Researcher: The target is bacterial ribosome-binding factor A, which helps the small ribosomal subunit mature.

Its sequence is: MKTGRDKRIAEEVRREVSQIFHYELSDPRILGATVTGVKVSPDLRFARVYYALPGAEERKAAAAAGLKKSTGFVRHLLTERLNMKFSPQLEFFYDESFEIQDKIEQLFGEIEGSSANSKQS

The starting minibinder, 69 residues long, is: SPVDFYIRMFERVERYVKRAGRSGNRERVRELLYPFLELLDSQEDKFDFDFSDIKAKVKSWIKDFDANA

Folding the sequences together gives this model.
């Protein structure tokens, strides 16, 4: 089971990665990207970094490529800032929740419109 | 709470599934189930909450709706 130290380390990773995204990344493909969540594995070897960005529908592939190119830089800064012998390996995941939610709300509307017409509410 | 948002959404989806059964809005409800499962998958790693029971129910509904297509 994870100790309080493990939870503190996960919180530090989240904070530092967010700051690196906001202040340290210059690749125009990832401009405006923000961290929406970080999940660090129980053994601290891996961190899943969730991000979102404006205009994501058209920008997702370019942003993923930019983050892939930036992975080493981000991990290097993270290692320095954590003052640890090593840092977790980073994986970046686009946070699709807002686009998926929009699709779901559209379908809700279609179902409610059809049901209301049928029932004459 | 952000988890409450997904629980409320699940309850709404469940109501549509019960109303759709083998009639009316079946195809639209079936279309809804796939992105809803995708949403739950995308969010489970972000929260300290076990979505597995909810996901299992959605998967069961997908199986039922696909089998009766």
């Amino acid at each position: 089971m994870k100790t309080g130290r493990d939870k503190r380390i996960a919180e530090e990773v989240r904070r530092e990665v967010s700051q690196i995204f906001h202040y340290e990344l210059s690749d125009p493909r990832i401009l405006g990207a923000t961290v929406t969540g970080v999940k660090v594995s129980p053994d601290l070897r891996f961190a899943r970094v969730y991000y979102a960005l404006p205009g994501a529908e058209e920008r997702k592939a370019a942003a993923a490529a930019g983050l892939k190119k930036s992975t080493g830089f981000v991990r290097h800064l993270l290692t320095e800032r954590l003052n640890m012998k090593f840092s977790p390996q980073l994986e970046f995941f686009y946070d699709e929740s807002f686009e998926i939610q929009d699709k779901i709300e559209q379908l809700f509307g279609e179902i409610e419109g059809s049901s209301a017409n049928s029932k004459q509410s | 709470s952000p988890v409450d948002f997904y629980i409320r959404m699940f309850e709404r989806v469940e109501r549509y599934v019960k109303r759709a059964g083998r009639s009316g809005n079946r195809e639209r409800v079936r279309e809804l189930l796939y992105p809803f499962l995708e949403l739950l998958d995308s969010q489970e790693d972000k929260f300290d909450f076990d979505f597995s029971d909810i996901k299992a129910k959605v998967k069961s509904w997908i199986k039922d709706f696909d089998a009766n297509a």

Where do they meet?

Modeller: Mostly along the target helix from Glu96 to Ser115, and on nearby strands bearing Lys39 and Tyr50. The binder faces them with its first and second helices. Every structure and binding effect here is computed, not measured.

Researcher: Each step makes swaps in the best binder so far, the reference. What about P35A, where a second-helix proline rests against target Ile104?

Modeller: By the model, this design is more likely to bind, and it becomes the reference. Ala35 touches target Lys103 and Ile104, while binder Asp48 gains salt bridges to target Lys2 and Lys39. Removing proline probably lets the helix form more regularly.

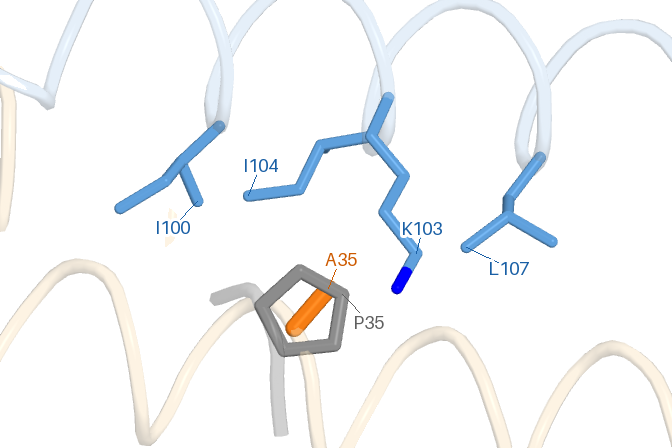
P35A near target Lys103 and Ile104, with the old side chain gray, the new one orange and target residues blue. The close-ups each come from a single predicted structure, whose polar contacts are dashed; the discussion ignores those that don't recur across predictions.

Researcher: Next come F5M, R12L, E31R and D45S. In the first helix, Phe5 touches target Gln101, and Arg12 meets Glu105 and Phe108. In the second, Glu31 touches target Leu107, and Asp45 has a backbone hydrogen bond to Lys39.

Modeller: The model makes binding less likely. Binder Arg31 pairs with target Glu110, but Leu12 loses the Glu105 salt bridge and Met5 only grazes Gln101. Those losses may outweigh the gain, though no swap is isolated.

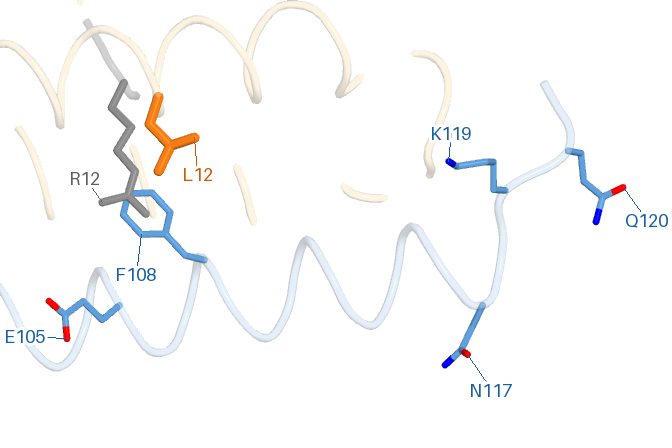
R12L beside target Glu105 and Phe108.

Researcher: And L39F, Q43W and F47L, in the second helix? Leu39 lies against target Ser97, Ile100, Gln101 and Ile104, Gln43 hydrogen-bonds to Asp95, and Phe47 brushes Lys39.

Modeller: This variant is predicted less likely to bind. Phe39 loses target Gln101, Trp43 gives up the hydrogen bond, and Leu47 has no lasting partner. The larger rings may fit this end of the target helix poorly.

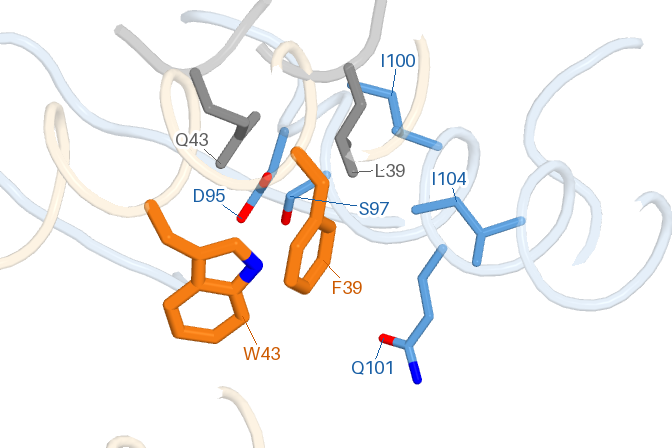
L39F and Q43W with target Asp95, Ser97, Ile100, Gln101 and Ile104.

Researcher: What of N25Q, F36W and D48T? Second-helix Asn25 and Phe36 touch target Ile111 and Ile104 respectively, and loop residue Asp48 pairs with target Lys2 and Lys39.

Modeller: Binding is less likely, by the model. Gln25 hydrogen-bonds to target Ser114 and the Ile111 backbone, but Trp36 hardly reaches Ile104 and Thr48 forms no salt bridges. Reduced packing and charge pairing could both contribute.

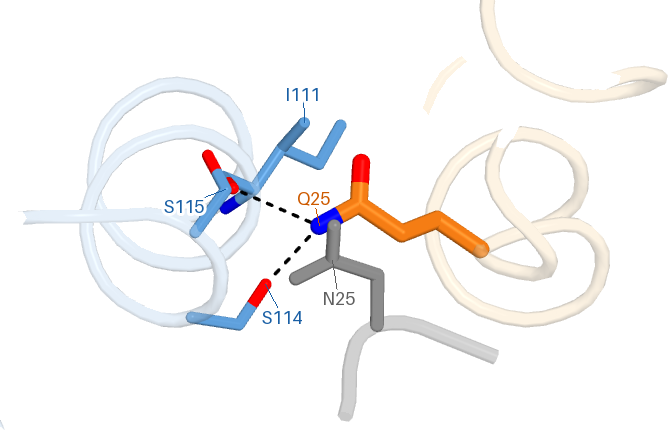
N25Q near target Ile111, Ser114 and Ser115.

Researcher: How does S42L fare? This second-helix serine just skims target Ile100.

Modeller: The model finds it about as likely to bind, so the reference stays. Leu42 meets target Glu96 and Ser97, while binder Gln43 loses its contacts with Asp95 and Ser97, perhaps an even trade.

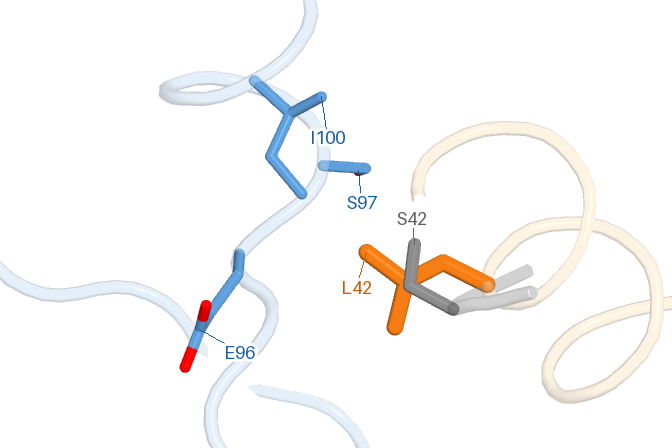
S42L beside target Glu96, Ser97 and Ile100.

Researcher: And K46E? Late in the second helix, Lys46 leans on target Tyr50 and forms a salt bridge with Asp95.

Modeller: That leaves the design less likely to bind in the prediction. Glu46 pairs with target Lys39 instead, and binder Asp45 loses its backbone bond there. A negative charge probably sits poorly near target Asp95.

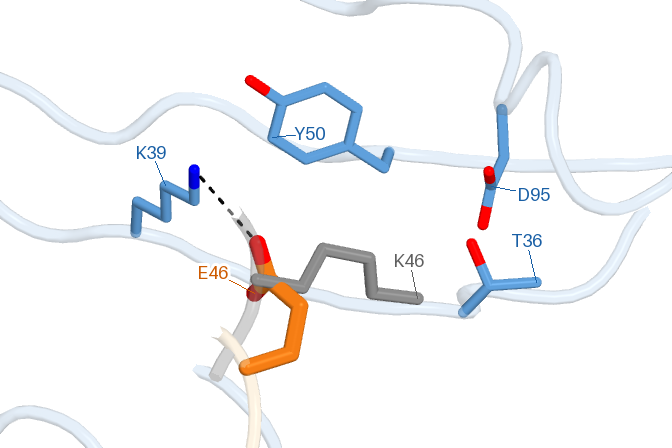
K46E among target Lys39, Tyr50 and Asp95.

Researcher: Consider L32Y, E38V, D45N and D48E. Second-helix Leu32 contacts target Ile104, Leu107 and Phe108, and Glu38 touches Ile100 near Glu96. Binder Asp45 bonds to target Lys39, and Asp48 to Lys2 and Lys39.

Modeller: By the model, it is far less likely to bind. The binder cannot be placed reliably, so no contacts explain the result. Tyrosine might be too bulky or polar for that hydrophobic patch.

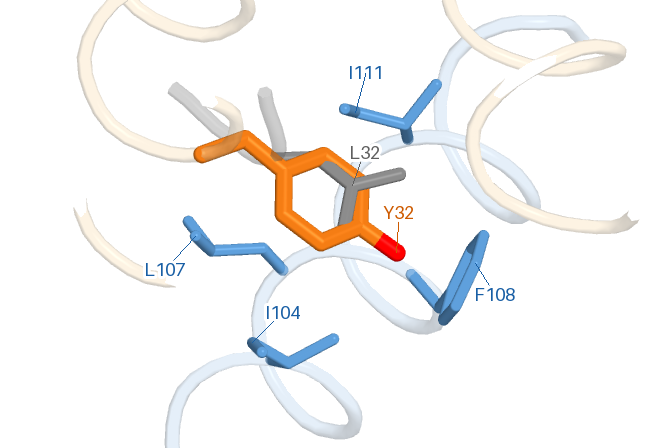
L32Y with target Ile104, Leu107, Phe108 and Ile111.

Researcher: What about Y16F, R28I and D48L? First-helix Tyr16 touches target Phe108 and Ile111 and hydrogen-bonds to Glu112. Second-helix Arg28 pairs with target Glu110, and Asp48 with the same lysines as before.

Modeller: The predicted likelihood of binding falls. Phe16 and Ile28 still lie against the target helix, and Leu48 touches target Lys7, but those polar bonds are gone. Greasy contact apparently does not compensate.

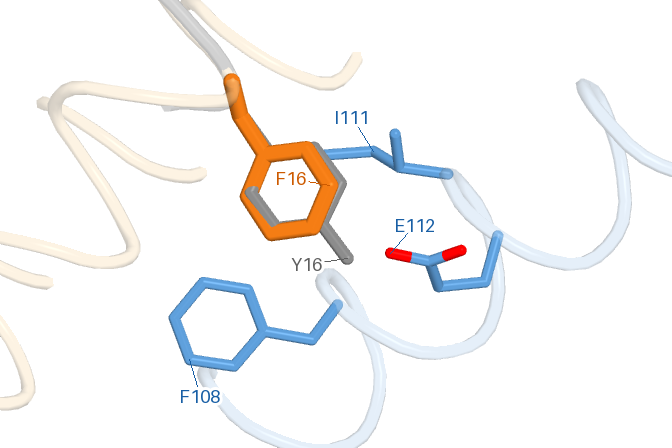
Y16F near target Phe108, Ile111 and Glu112, with the old binder laid onto the new pose.

Researcher: And D48G alone, replacing the loop aspartate that pairs with target Lys2 and Lys39?

Modeller: The model rates it less likely to bind. Gly48 makes no persistent contact, and binder Gln43 also loses contacts. This suggests the negative charge is useful, although glycine may loosen the loop too.

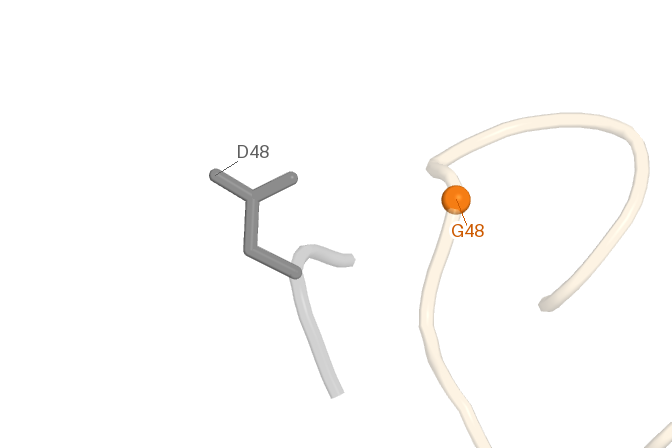
D48G, with the old binder laid onto the new pose and no target residue near enough to draw.

Researcher: Next are Y16I, L32G, F36Y and E38Y. Tyr16 bonds to target Glu112, Leu32 covers the patch around Leu107, Phe36 meets Ile104, and Glu38 meets Ile100.

Modeller: Binding becomes far less likely in the model. Ile16 loses target Ile111 and the hydrogen bond, Gly32 and Tyr36 make only glancing contact, and Tyr38 keeps Ile100. Stripping away the Leu32 side chain is a plausible cause, but it is not isolated.

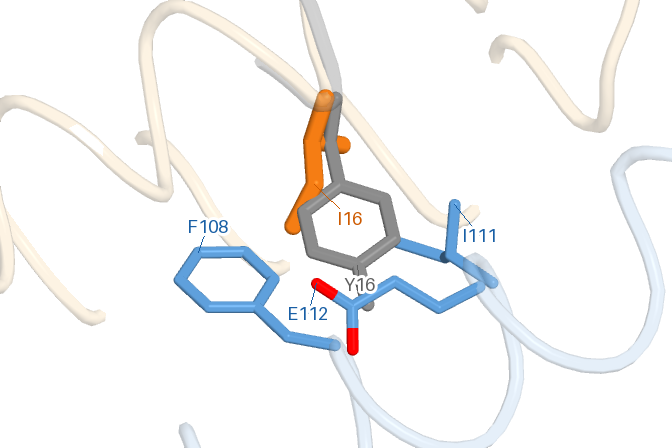
Y16I beside target Phe108, Ile111 and Glu112, with the old binder overlaid on the new pose.

Researcher: What happens with R12K, D45E and K46I? Arg12 meets target Glu105 and Phe108, Asp45 has its backbone bond to Lys39, and Lys46 meets Tyr50 and Asp95.

Modeller: This design is more likely to bind, by the model, and all three swaps join Ala35 in the reference. Glu45 keeps the backbone bond, adding a salt bridge to target Arg48 and a hydrogen bond to Tyr50. Lys12 and Ile46 lack the old salt bridges but still touch target Phe108 and Tyr50 respectively. Glutamate's longer reach may help, though the credit belongs to the set.

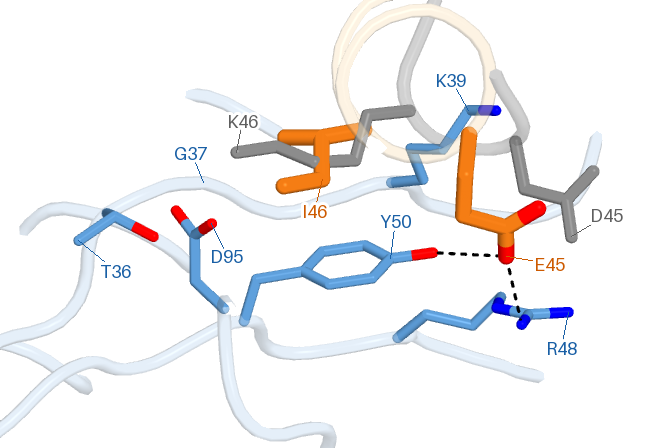
K46I and D45E with target Lys39, Arg48, Tyr50 and Asp95.

Researcher: And Y16D, L33I, S42L and F47Q? Tyr16 touches target Phe108, Ile111 and Glu112. In the second helix, Leu33 has no regular partner, Ser42 now grazes target Ser97, and Phe47 grazes Thr36.

Modeller: The model judges binding more likely, so these swaps enter the reference. Gln47 hydrogen-bonds to the backbone of target Thr36, and Leu42 meets Glu96 and Ser97. Asp16 retains only target Ile111, and Ile33 stays off the interface. The new bond may matter, since S42L alone made little difference earlier, but the contributions cannot be separated.

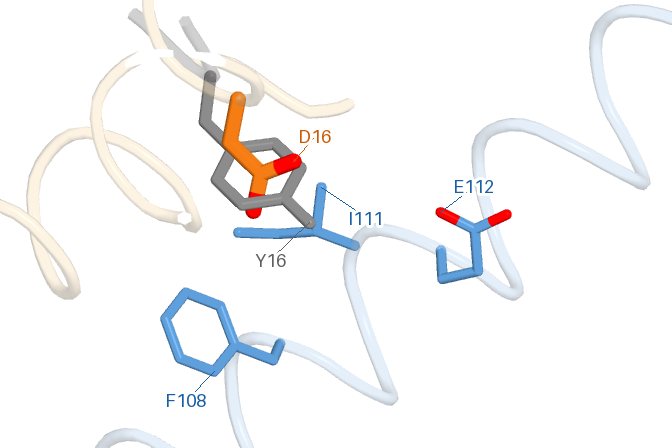
Y16D near target Phe108, Ile111 and Glu112.

Researcher: How about F5Y, L32R and E38P? Phe5 touches target Gln101, Leu32 spans Ile104, Leu107, Phe108 and Ile111, and Glu38 touches Ile100.

Modeller: That combination is predicted far less likely to bind. Tyr5 keeps target Gln101, but Arg32 loses Ile111 and Pro38 loses Ile100. A charge in the hydrophobic patch and a proline within the helix could each be costly.

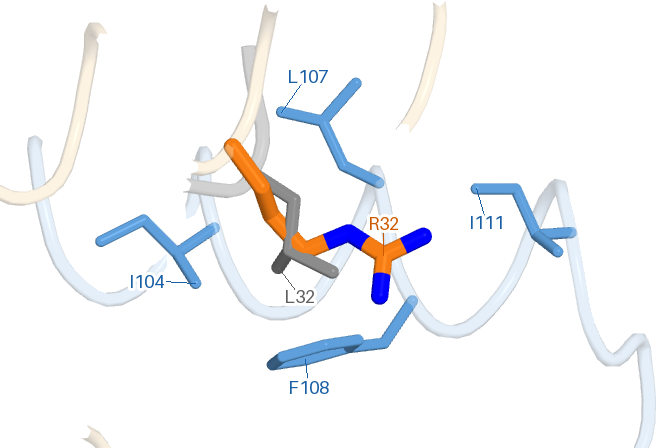
L32R among target Ile104, Leu107, Phe108 and Ile111.

Researcher: And F5R alone, where the ring rests on target Gln101?

Modeller: The modelled likelihood of binding is essentially unchanged, and the reference keeps Phe5. Arg5 hydrogen-bonds to target Gln101, seemingly a fair substitute for the ring's contact.

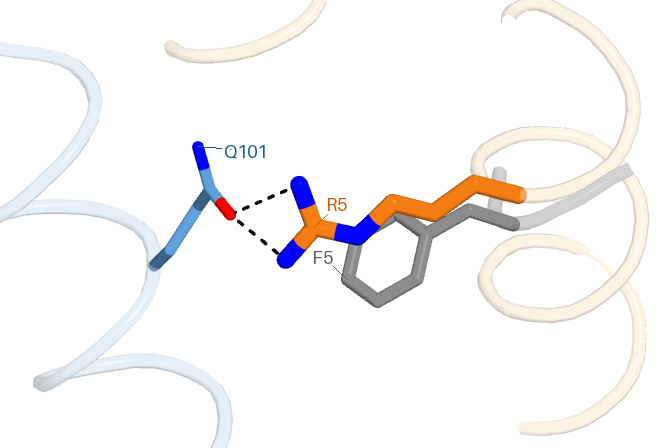
F5R beside target Gln101.

Researcher: What does L39E do? Leu39 sits among target Ser97, Ile100, Gln101 and Ile104.

Modeller: It makes the design far less likely to bind, by the model, and leaves no trustworthy placement. The target isoleucines probably need a nonpolar partner, since burying a carboxylate means stripping away its water.

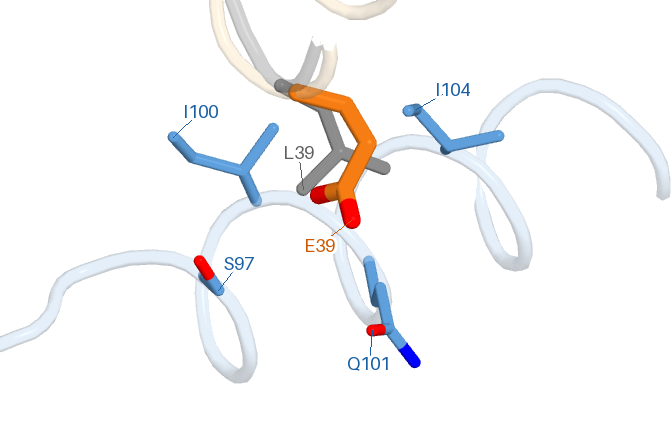
L39E near target Ser97, Ile100, Gln101 and Ile104, with the variant laid onto the earlier pose.

Researcher: Consider K12L, R28M and L42A. Lys12 touches target Phe108, Arg28 pairs with Glu110 and touches Ile111, and Leu42 meets Glu96 and Ser97.

Modeller: In the prediction, binding is far less likely. Leu12 keeps its contact, Met28 touches target Glu110, Ile111 and Ser114 without a salt bridge, and Ala42 scarcely reaches the surface. Binder Glu45 also loses target Arg48 and Tyr50, so both ends of the interface may suffer.

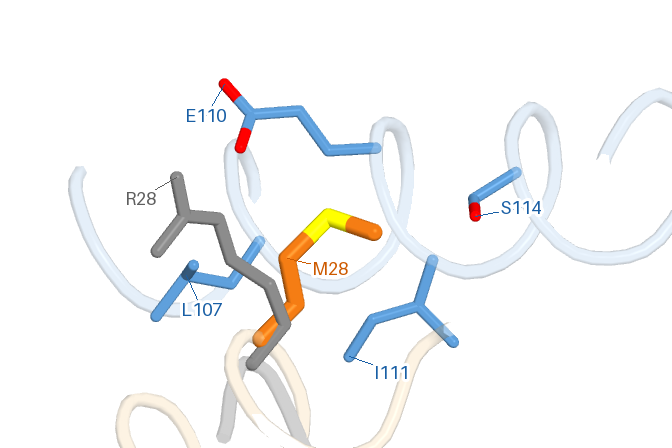
R28M with target Leu107, Glu110, Ile111 and Ser114.

Researcher: And I46L? Ile46 lies against target Tyr50 and Asp95.

Modeller: The leucine version is less likely to bind, according to the model. It keeps only target Tyr50, and binder Gln47 loses its bond to Thr36. These side chains are isomers, so shape probably matters here.

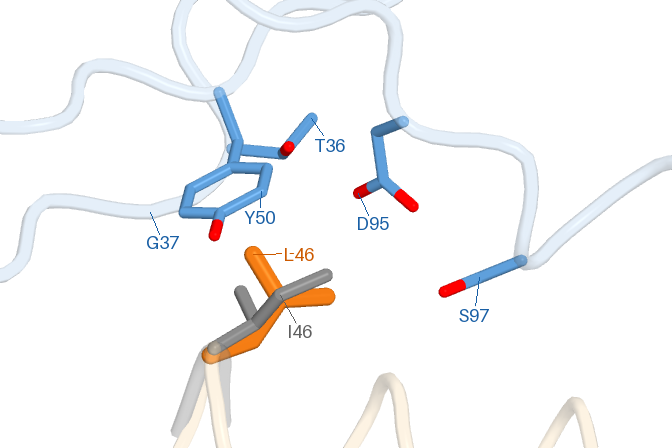
I46L near target Thr36, Tyr50 and Asp95.

Researcher: What of M9L, V29Q, E31Y and L32N? First-helix Met9 touches target Ile104 and Phe108. In the second helix, Val29 meets target Ile111, Glu31 meets Leu107, and Leu32 spans that whole patch.

Modeller: The model rates this far less likely to bind, with no dependable arrangement to inspect. Polar amides at binder positions 29 and 32 may suit the hydrophobic surface poorly.

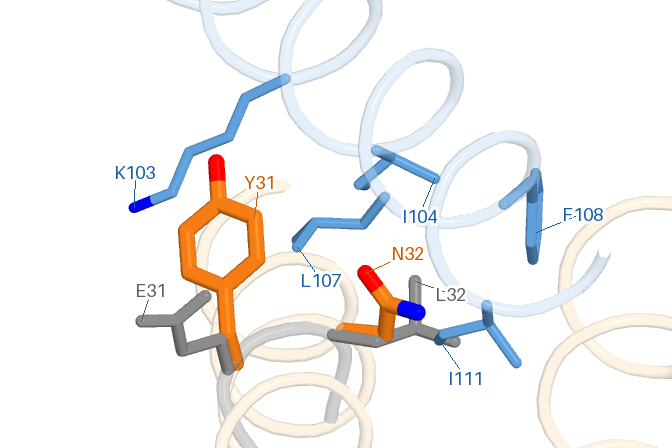
E31Y and L32N near target Ile104, Leu107, Phe108 and Ile111, with the variant laid onto the earlier pose.

Researcher: Which design is best overall?

Modeller: The one carrying R12K, Y16D, L33I, P35A, S42L, D45E, K46I and F47Q. By the model, it is far more likely to bind than the start, and its interface is confidently predicted.

Its sequence is: SPVDFYIRMFEKVERDVKRAGRSGNRERVRELIYAFLELLDLQEEIQDFDFSDIKAKVKSWIKDFDANA

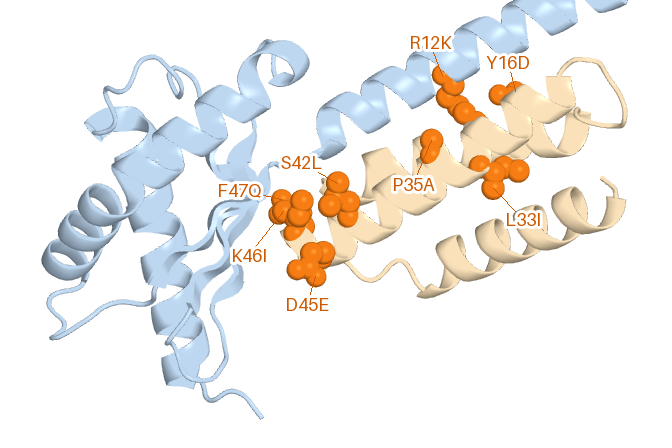
The final complex, with the target pale blue, the binder pale orange and side chains that differ from the start as orange spheres.

Researcher: What does this target want from a binder?

Modeller: The predictions favor a hydrophobic center, with binder Leu32 and Leu39, flanked by Met9 and Phe36, covering the target helix from Ile100 to Ile111. The evidence for Leu39 includes a single swap. Every Leu32 replacement fares far worse, but always alongside other swaps.

Toward the strands, they favor binder Glu45 reaching target Arg48 and Tyr50, a branched Ile46 against Tyr50 and Asp95, a polar Gln47 at Thr36, and an acidic Asp48 near Lys39, though the first three arrive in groups. At the other end, binder Arg28 supplies a positive partner for target Glu110. Binder position 5 accepts either phenylalanine or arginine.

In the binder, the predictions argue against proline at 35, negative charge at 39, glutamate or leucine at 46 and glycine at 48, and, less directly, against polar, tiny or bulky replacements for Leu32.